The target is late endosomal/lysosomal adaptor and MAPK and MTOR activator 5 from Digenea, or possibly one domain of it. The site is a helix, an adjacent strand and the loops around them.

Target sequence: MFLIPSQPSYTETVIYMEKMLEDHLSSLQSQPGVTAVQCIDLDGLCLASKGPTNELSCGLLSSVYKHAQNVEDVDDFPVVVIEQDSSSVLLCRSDEVLTAIHKSKA

Starting design, a 65-residue minibinder: MEIIIRIYIRKDGELEVYTLKFRRGSGEAEIEVSFERMSPEEQEEVDRAAKKIVDSVLEKLLKEQ

Structures and binding outcomes are all computed, and nothing here has been measured. Each variant is compared with the working design, the best so far, and its substitutions carry forward only if it takes that place. Substitutions always refer to the binder.

What does R48K+A49V+S56V do to the binder's helix? The starting design has no reliable pose, so the old residues have no assignable partners. Predicted binding is improved, and this becomes the working design. V49 meets target H67, N70 and V71, V56 meets target L60 and S63, and K48 makes no lasting contact. The valines plausibly supply a nonpolar face for the target helix.

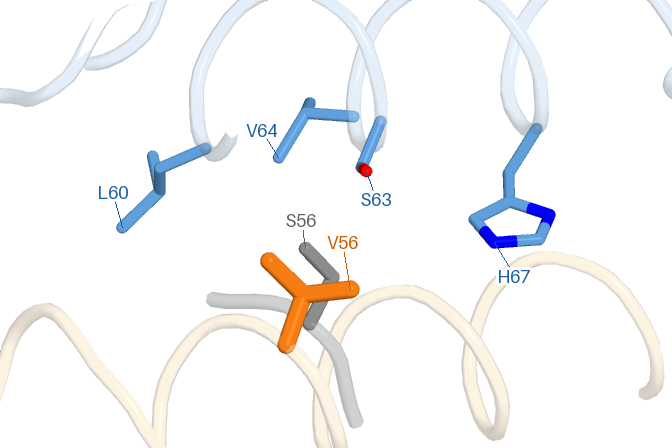
S56V near target L60, S63, V64 and H67, with the old binder overlaid on the new pose, the old side chain gray, the new one orange and target residues blue. Throughout, dashed lines are the polar contacts of just the one model drawn; the description keeps to bonds found in a majority of the models.

How does K60F+K63A fare? Binder K60 rests against target L60, while K63 has no regular partner. Predicted affinity rises sharply, and both substitutions are kept. F60 nestles among target S57, L60, L61, V89 and H102, and A63 makes a backbone hydrogen bond to target N54. Binder R10 and D12 also engage the target's D75–D76 loop. An aromatic ring probably suits this largely hydrophobic pocket better than a charged lysine, though neither substitution is tested alone.

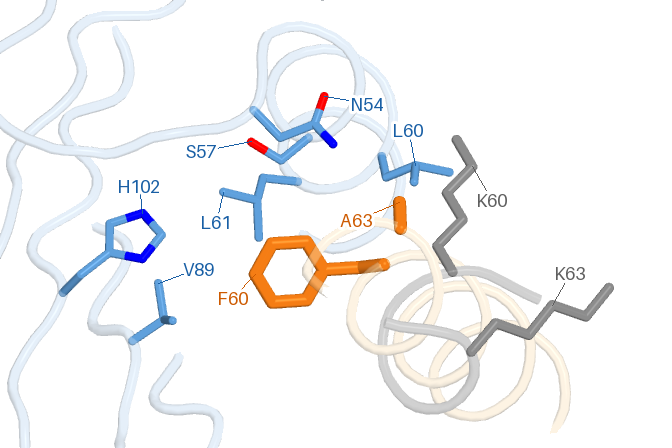
K60F+K63A with target N54, S57, L60, L61, V89 and H102, the old binder overlaid on the new pose.

What about I4M+V56M+E64L? Binder I4 pairs its backbone with target E83, V56 touches target L60 and V64, and E64 grazes target N54, S57 and H102. The modelled interface deteriorates. M4 keeps the pairing and L64 only brushes target H102. M56 reaches target S63, V64 and H67 but leaves L60, and binder I53 loses target A68, so the longer methionine may disturb the fit between helices.

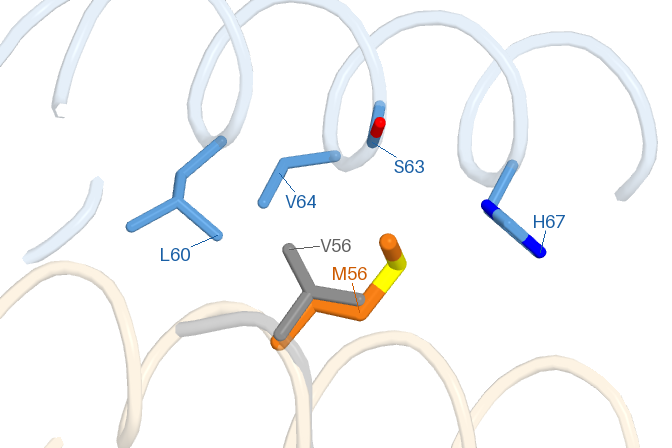
V56M beside target L60, S63, V64 and H67.

What follows from E2I+L61F? Binder E2 skims target E83 and Q84, and binder L61 leans on Q84. This variant is expected to be a much weaker binder. I2 remains peripheral and F61 still meets Q84, but binder V57 loses target V64 and I82. The bulkier ring may push this end of the helix out of place.

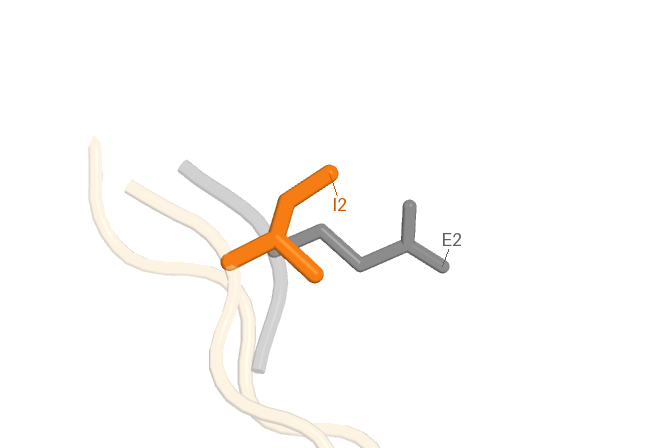
E2I, with no target residue near enough to draw.

Where does I7V+Y18P lead? Binder I7 contacts target A68 and V80, while Y18 lies against target V71 and E72 and hydrogen-bonds to the latter. Predicted affinity falls steeply. V7 reaches only V80, P18 loses the tyrosine's contacts, and the salt bridge from binder K11 to target E72 disappears. Both side chains shrink, and proline, lacking a backbone NH, probably also distorts the binder's second strand.

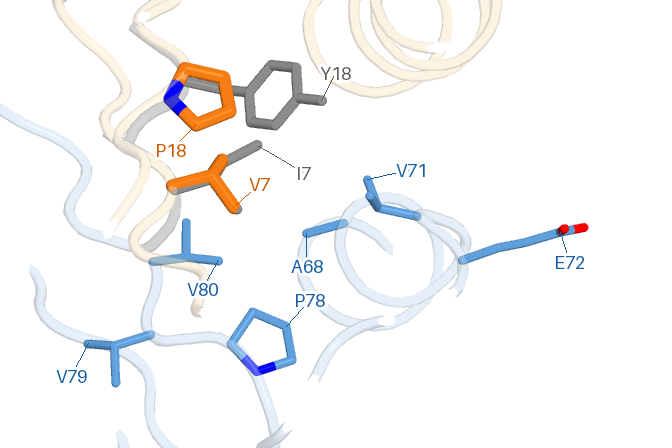
I7V+Y18P with target A68, V71, E72, P78, V79 and V80.

How does E2Q+I3Q+Y8F compare? Binder E2 and I3 lightly touch the area around target E83, and Y8 pairs its backbone with target V79 while covering V79 and V81. The combination is computed to be strongly unfavorable. F8 retains those interactions, Q3 stays marginal and Q2 drifts out of contact. The contacts do not explain the result, though a polar residue at position 3 might destabilize the binder's fold.

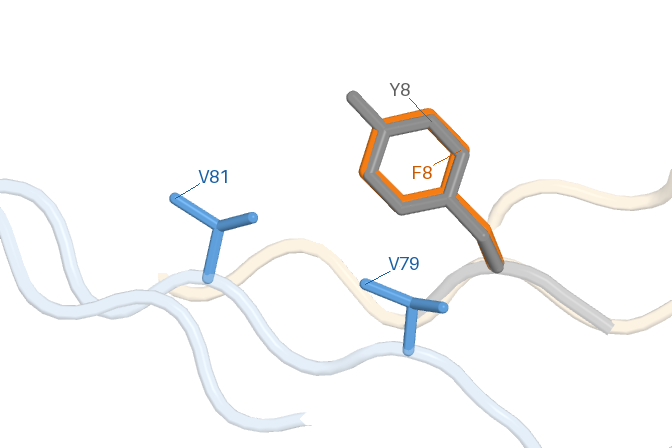
Y8F against target V79 and V81.

What happens with E2Q+F60H? Binder E2 sits at the fringe near target E83 and Q84, and F60 fills the pocket between the target's helix and sheet. Predicted binding is greatly reduced. Q2 remains at the fringe, while H60 touches only target L60. The smaller, more polar ring seems a poor match for the pocket.

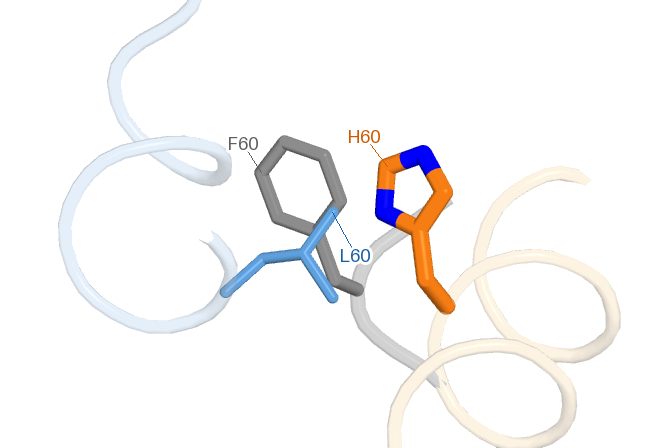
F60H by target L60, with the old binder overlaid on the new pose.

And with E16S+F60H+E64Y? Binder E16 lies near the like-charged target E72, F60 occupies its pocket, and E64 skirts target N54, S57 and H102. Predicted affinity falls. S16 and Y64 find no stable partners, H60 again reaches only target L60, and binder V56 and V57 lose target V64. Any relief from charge repulsion apparently fails to offset the lost packing.

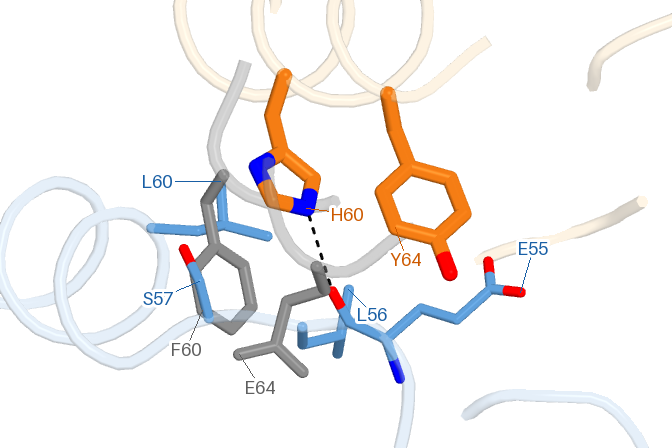
F60H+E64Y near target E55, L56, S57 and L60, with the old binder overlaid on the new pose.

What is the effect of V56D+A63N? Binder V56 sits against target L60 and V64, and A63 makes a backbone hydrogen bond to target N54. The variant is expected to be a weaker binder. N63 preserves that bond, while D56 trades the nonpolar contacts for a hydrogen bond to target S63. This likely does not repay the cost of placing a carboxylate beside hydrophobic residues.

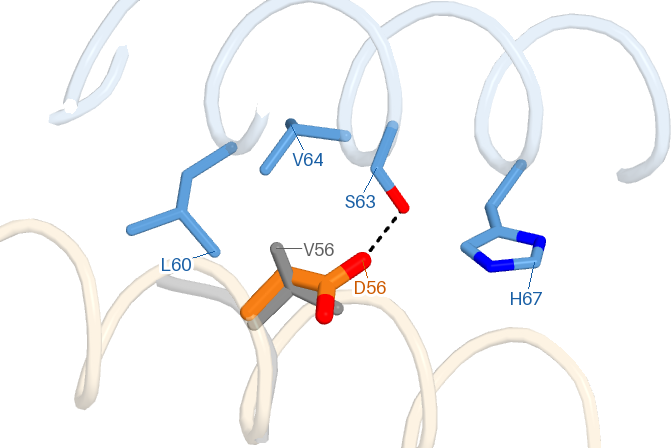
V56D beside target L60, S63, V64 and H67.

How does the design respond to I3L+I7M+E16N? Binder I3 grazes target I82 and E83, I7 meets target A68 and V80, and E16 is close to target E72. Predicted binding is reduced. L3 and N16 make only glancing contacts, and M7 adds target V71. The contacts offer no clear cause, although replacing β-branched isoleucines may make the strand less stable.

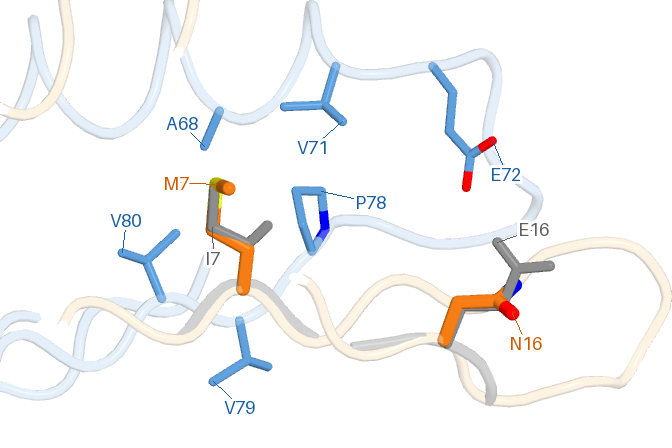
I7M+E16N with target A68, V71, E72, P78, V79 and V80.

What comes of K11N+I53K? Binder K11 forms a salt bridge with target E72, and I53 lies against target H67 and A68. The modelled interface deteriorates severely. The pose shifts, putting K53 against target I101, while N11 hydrogen-bonds to target E72 and touches V74. A charge in the tight space between helices may force the move, with the lost salt bridge adding to the cost.

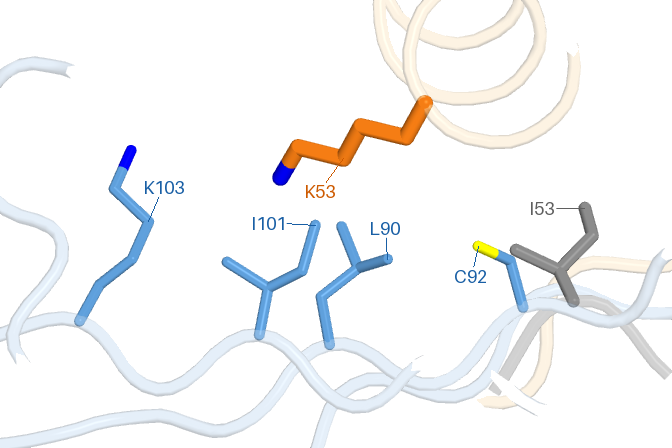
I53K near target L90, C92, I101 and K103, with the old binder overlaid on the new pose.

What does R6T+I53W bring? Binder R6 pairs its backbone with target V81 and forms a salt bridge with target E83, and I53 contacts target H67 and A68. Predicted affinity drops a long way. T6 keeps only the pairing. W53 adds target V64, but binder K52 loses target H67 and V56 loses target L60, suggesting that tryptophan wedges the helices apart.

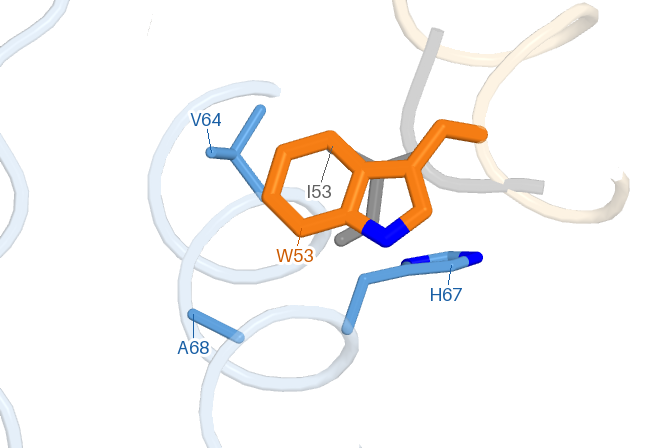
I53W with target V64, H67 and A68, the old binder overlaid on the new pose.

How about Y8L+F60V? Binder Y8 covers target V79 and V81, and F60 sits in its pocket. This pair is computed to be highly unfavorable. L8 keeps its backbone bond but loses V81, and V60 reaches only target L60. Both smaller side chains probably leave hydrophobic surface uncovered.

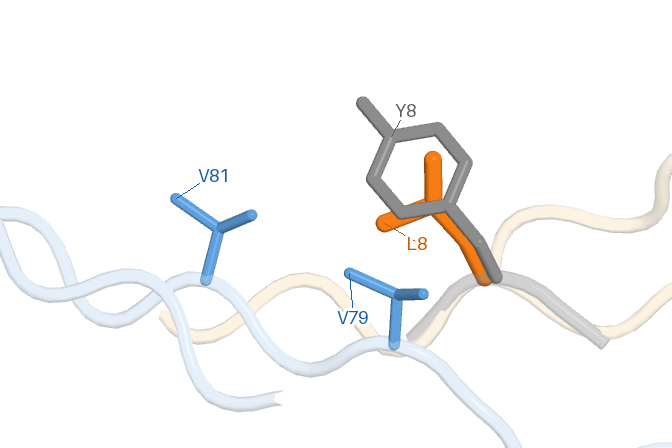
Y8L beside target V79 and V81.

What does I4Y+E16A do? Binder I4 pairs with target E83 through the backbone, and E16 neighbors the acidic target E72. Predicted binding is essentially unchanged, so the working design stays. Y4 keeps the pairing, which needs no particular side chain, and A16 makes no contact. The repulsion at position 16 appears minor.

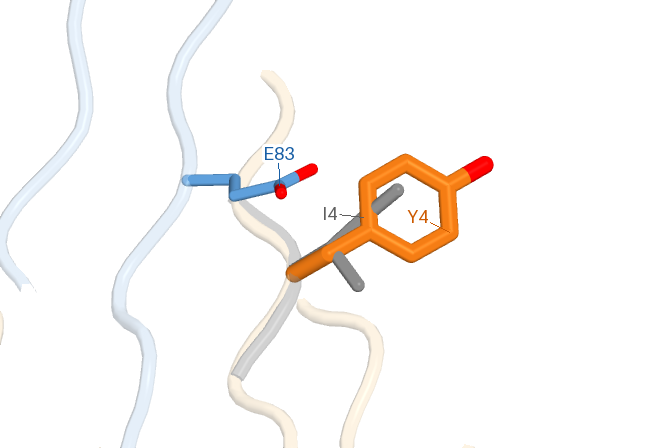
I4Y next to target E83.

How does R6Q+K52R turn out? Binder R6 bonds to the backbone of target V81 and the carboxylate of target E83, and K52 rests on target H67. Predicted affinity holds about level, and neither substitution is adopted. R52 still meets H67, and Q6 retains only the backbone bond, so the salt bridge seems dispensable.

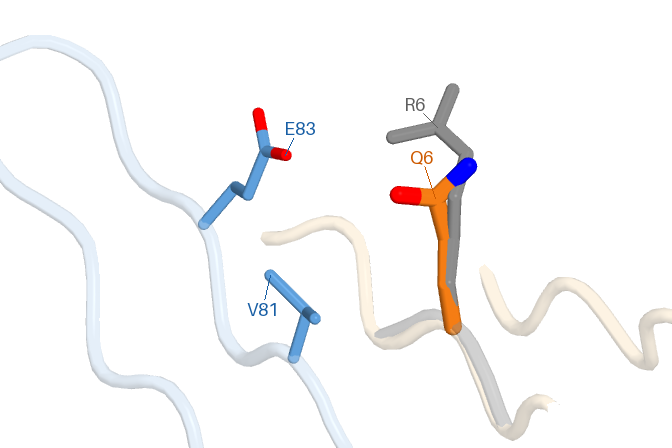
R6Q with target V81 and E83.

What results from L20I+I53V? Binder L20 has no regular target partner, and I53 touches target H67 and A68. The modelled interface improves greatly, and this becomes the working design. I20 stays out of contact and V53 keeps both partners. Binder I7 gains target V71 and V49 gains target N70 and V71, although the backbone bonds to target D75 go. The smaller valine may let the helices settle closer, but I20 could also contribute through the fold.

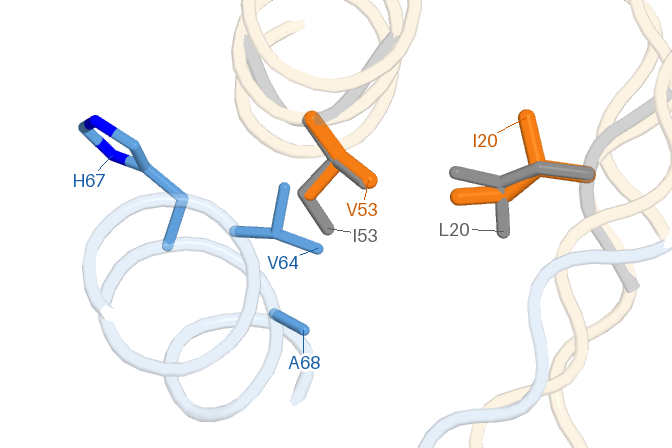
L20I+I53V with target V64, H67 and A68, the old binder overlaid on the new pose.

Where does R6Y+R10D leave things? Binder R6 and R10 form salt bridges with target E83 and D76, respectively. Predicted binding is about the same, and the variant is set aside. Y6 keeps its backbone bond and lies across target V81 and E83, while D10 only brushes D76. Exposed salt bridges may be worth little here, or the tyrosine may compensate.

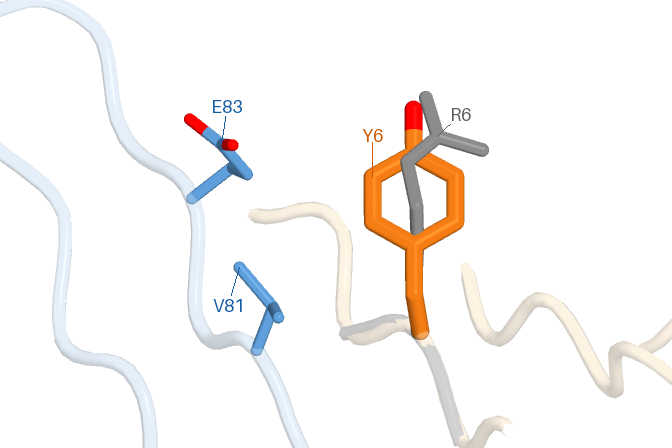
R6Y with target V81 and E83.

What happens with E14F+L61S? Binder E14 has no lasting target contact, and binder L61 rests against target Q84. The variant is expected to be a far weaker binder. F14 finds no partner and S61 hydrogen-bonds to Q84, while binder I7 loses target V71 and R10 loses its salt bridge. Serine may be too small to support the helix, though the new phenylalanine could also be responsible.

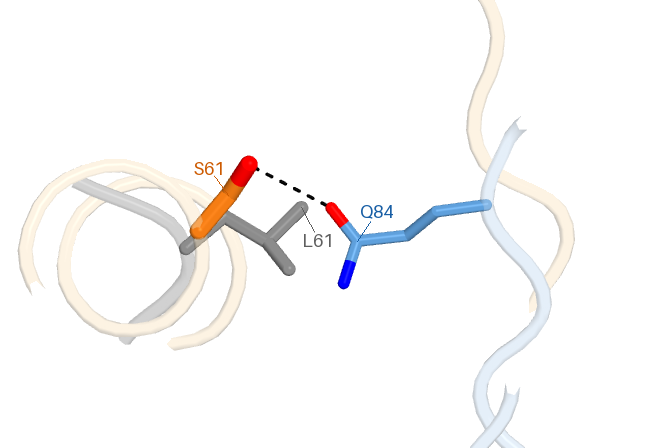
L61S beside target Q84.

How does I4N+R10H perform? Binder I4 pairs its backbone with target E83, and R10 forms a salt bridge with target D76. Predicted affinity scarcely moves, and the working design stands. N4 keeps the pairing and H10 merely grazes D76, again suggesting that neither side chain is critical.

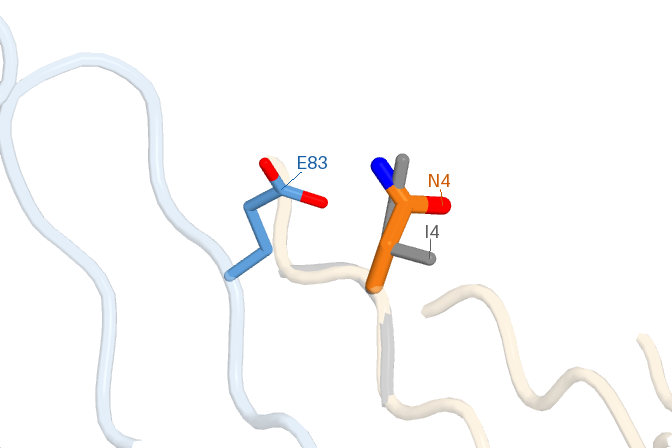
I4N next to target E83.

The best design overall carries L20I+R48K+A49V+I53V+S56V+K60F+K63A. It has a confidently modelled interface and is predicted to bind far better than the start.

Final sequence: MEIIIRIYIRKDGELEVYTIKFRRGSGEAEIEVSFERMSPEEQEEVDKVAKKVVDVVLEFLLAEQ

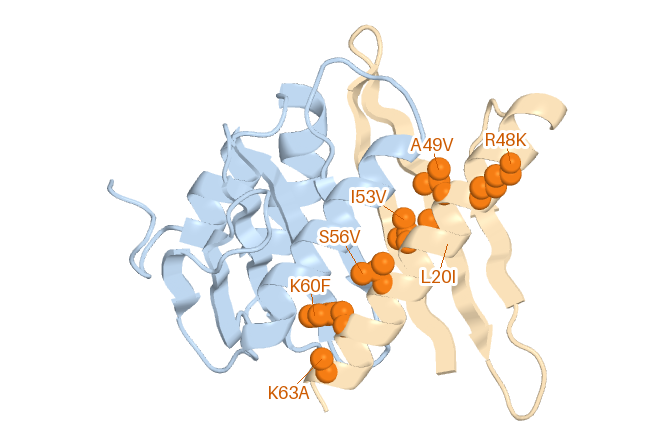
The final complex, with the target pale blue, the binder pale orange and side chains that differ from the start as orange spheres.

The predictions favor a binder that pairs a strand with target V79, V81 and E83, using positions 8, 6 and 4, while laying a nonpolar helix face along the target helix. That face does best with compact valines at 49, 53 and 56, phenylalanine at 60 in the pocket by target L61 and V89, and leucine at 61 beside target Q84. The binder's sheet contributes I7 against target A68, V71 and V80, an aromatic residue at 8 over target V79 and V81, and K11 and Y18 at target E72. Positions 4, 6 and 10 tolerate varied side chains.

Because the substitutions come in groups, their individual effects remain inferences. Still, the predictions argue against charge or extra bulk at 53 and 56, smaller or more polar residues at 60, proline in the second strand, and trading hydrophobic packing for a hydrogen bond.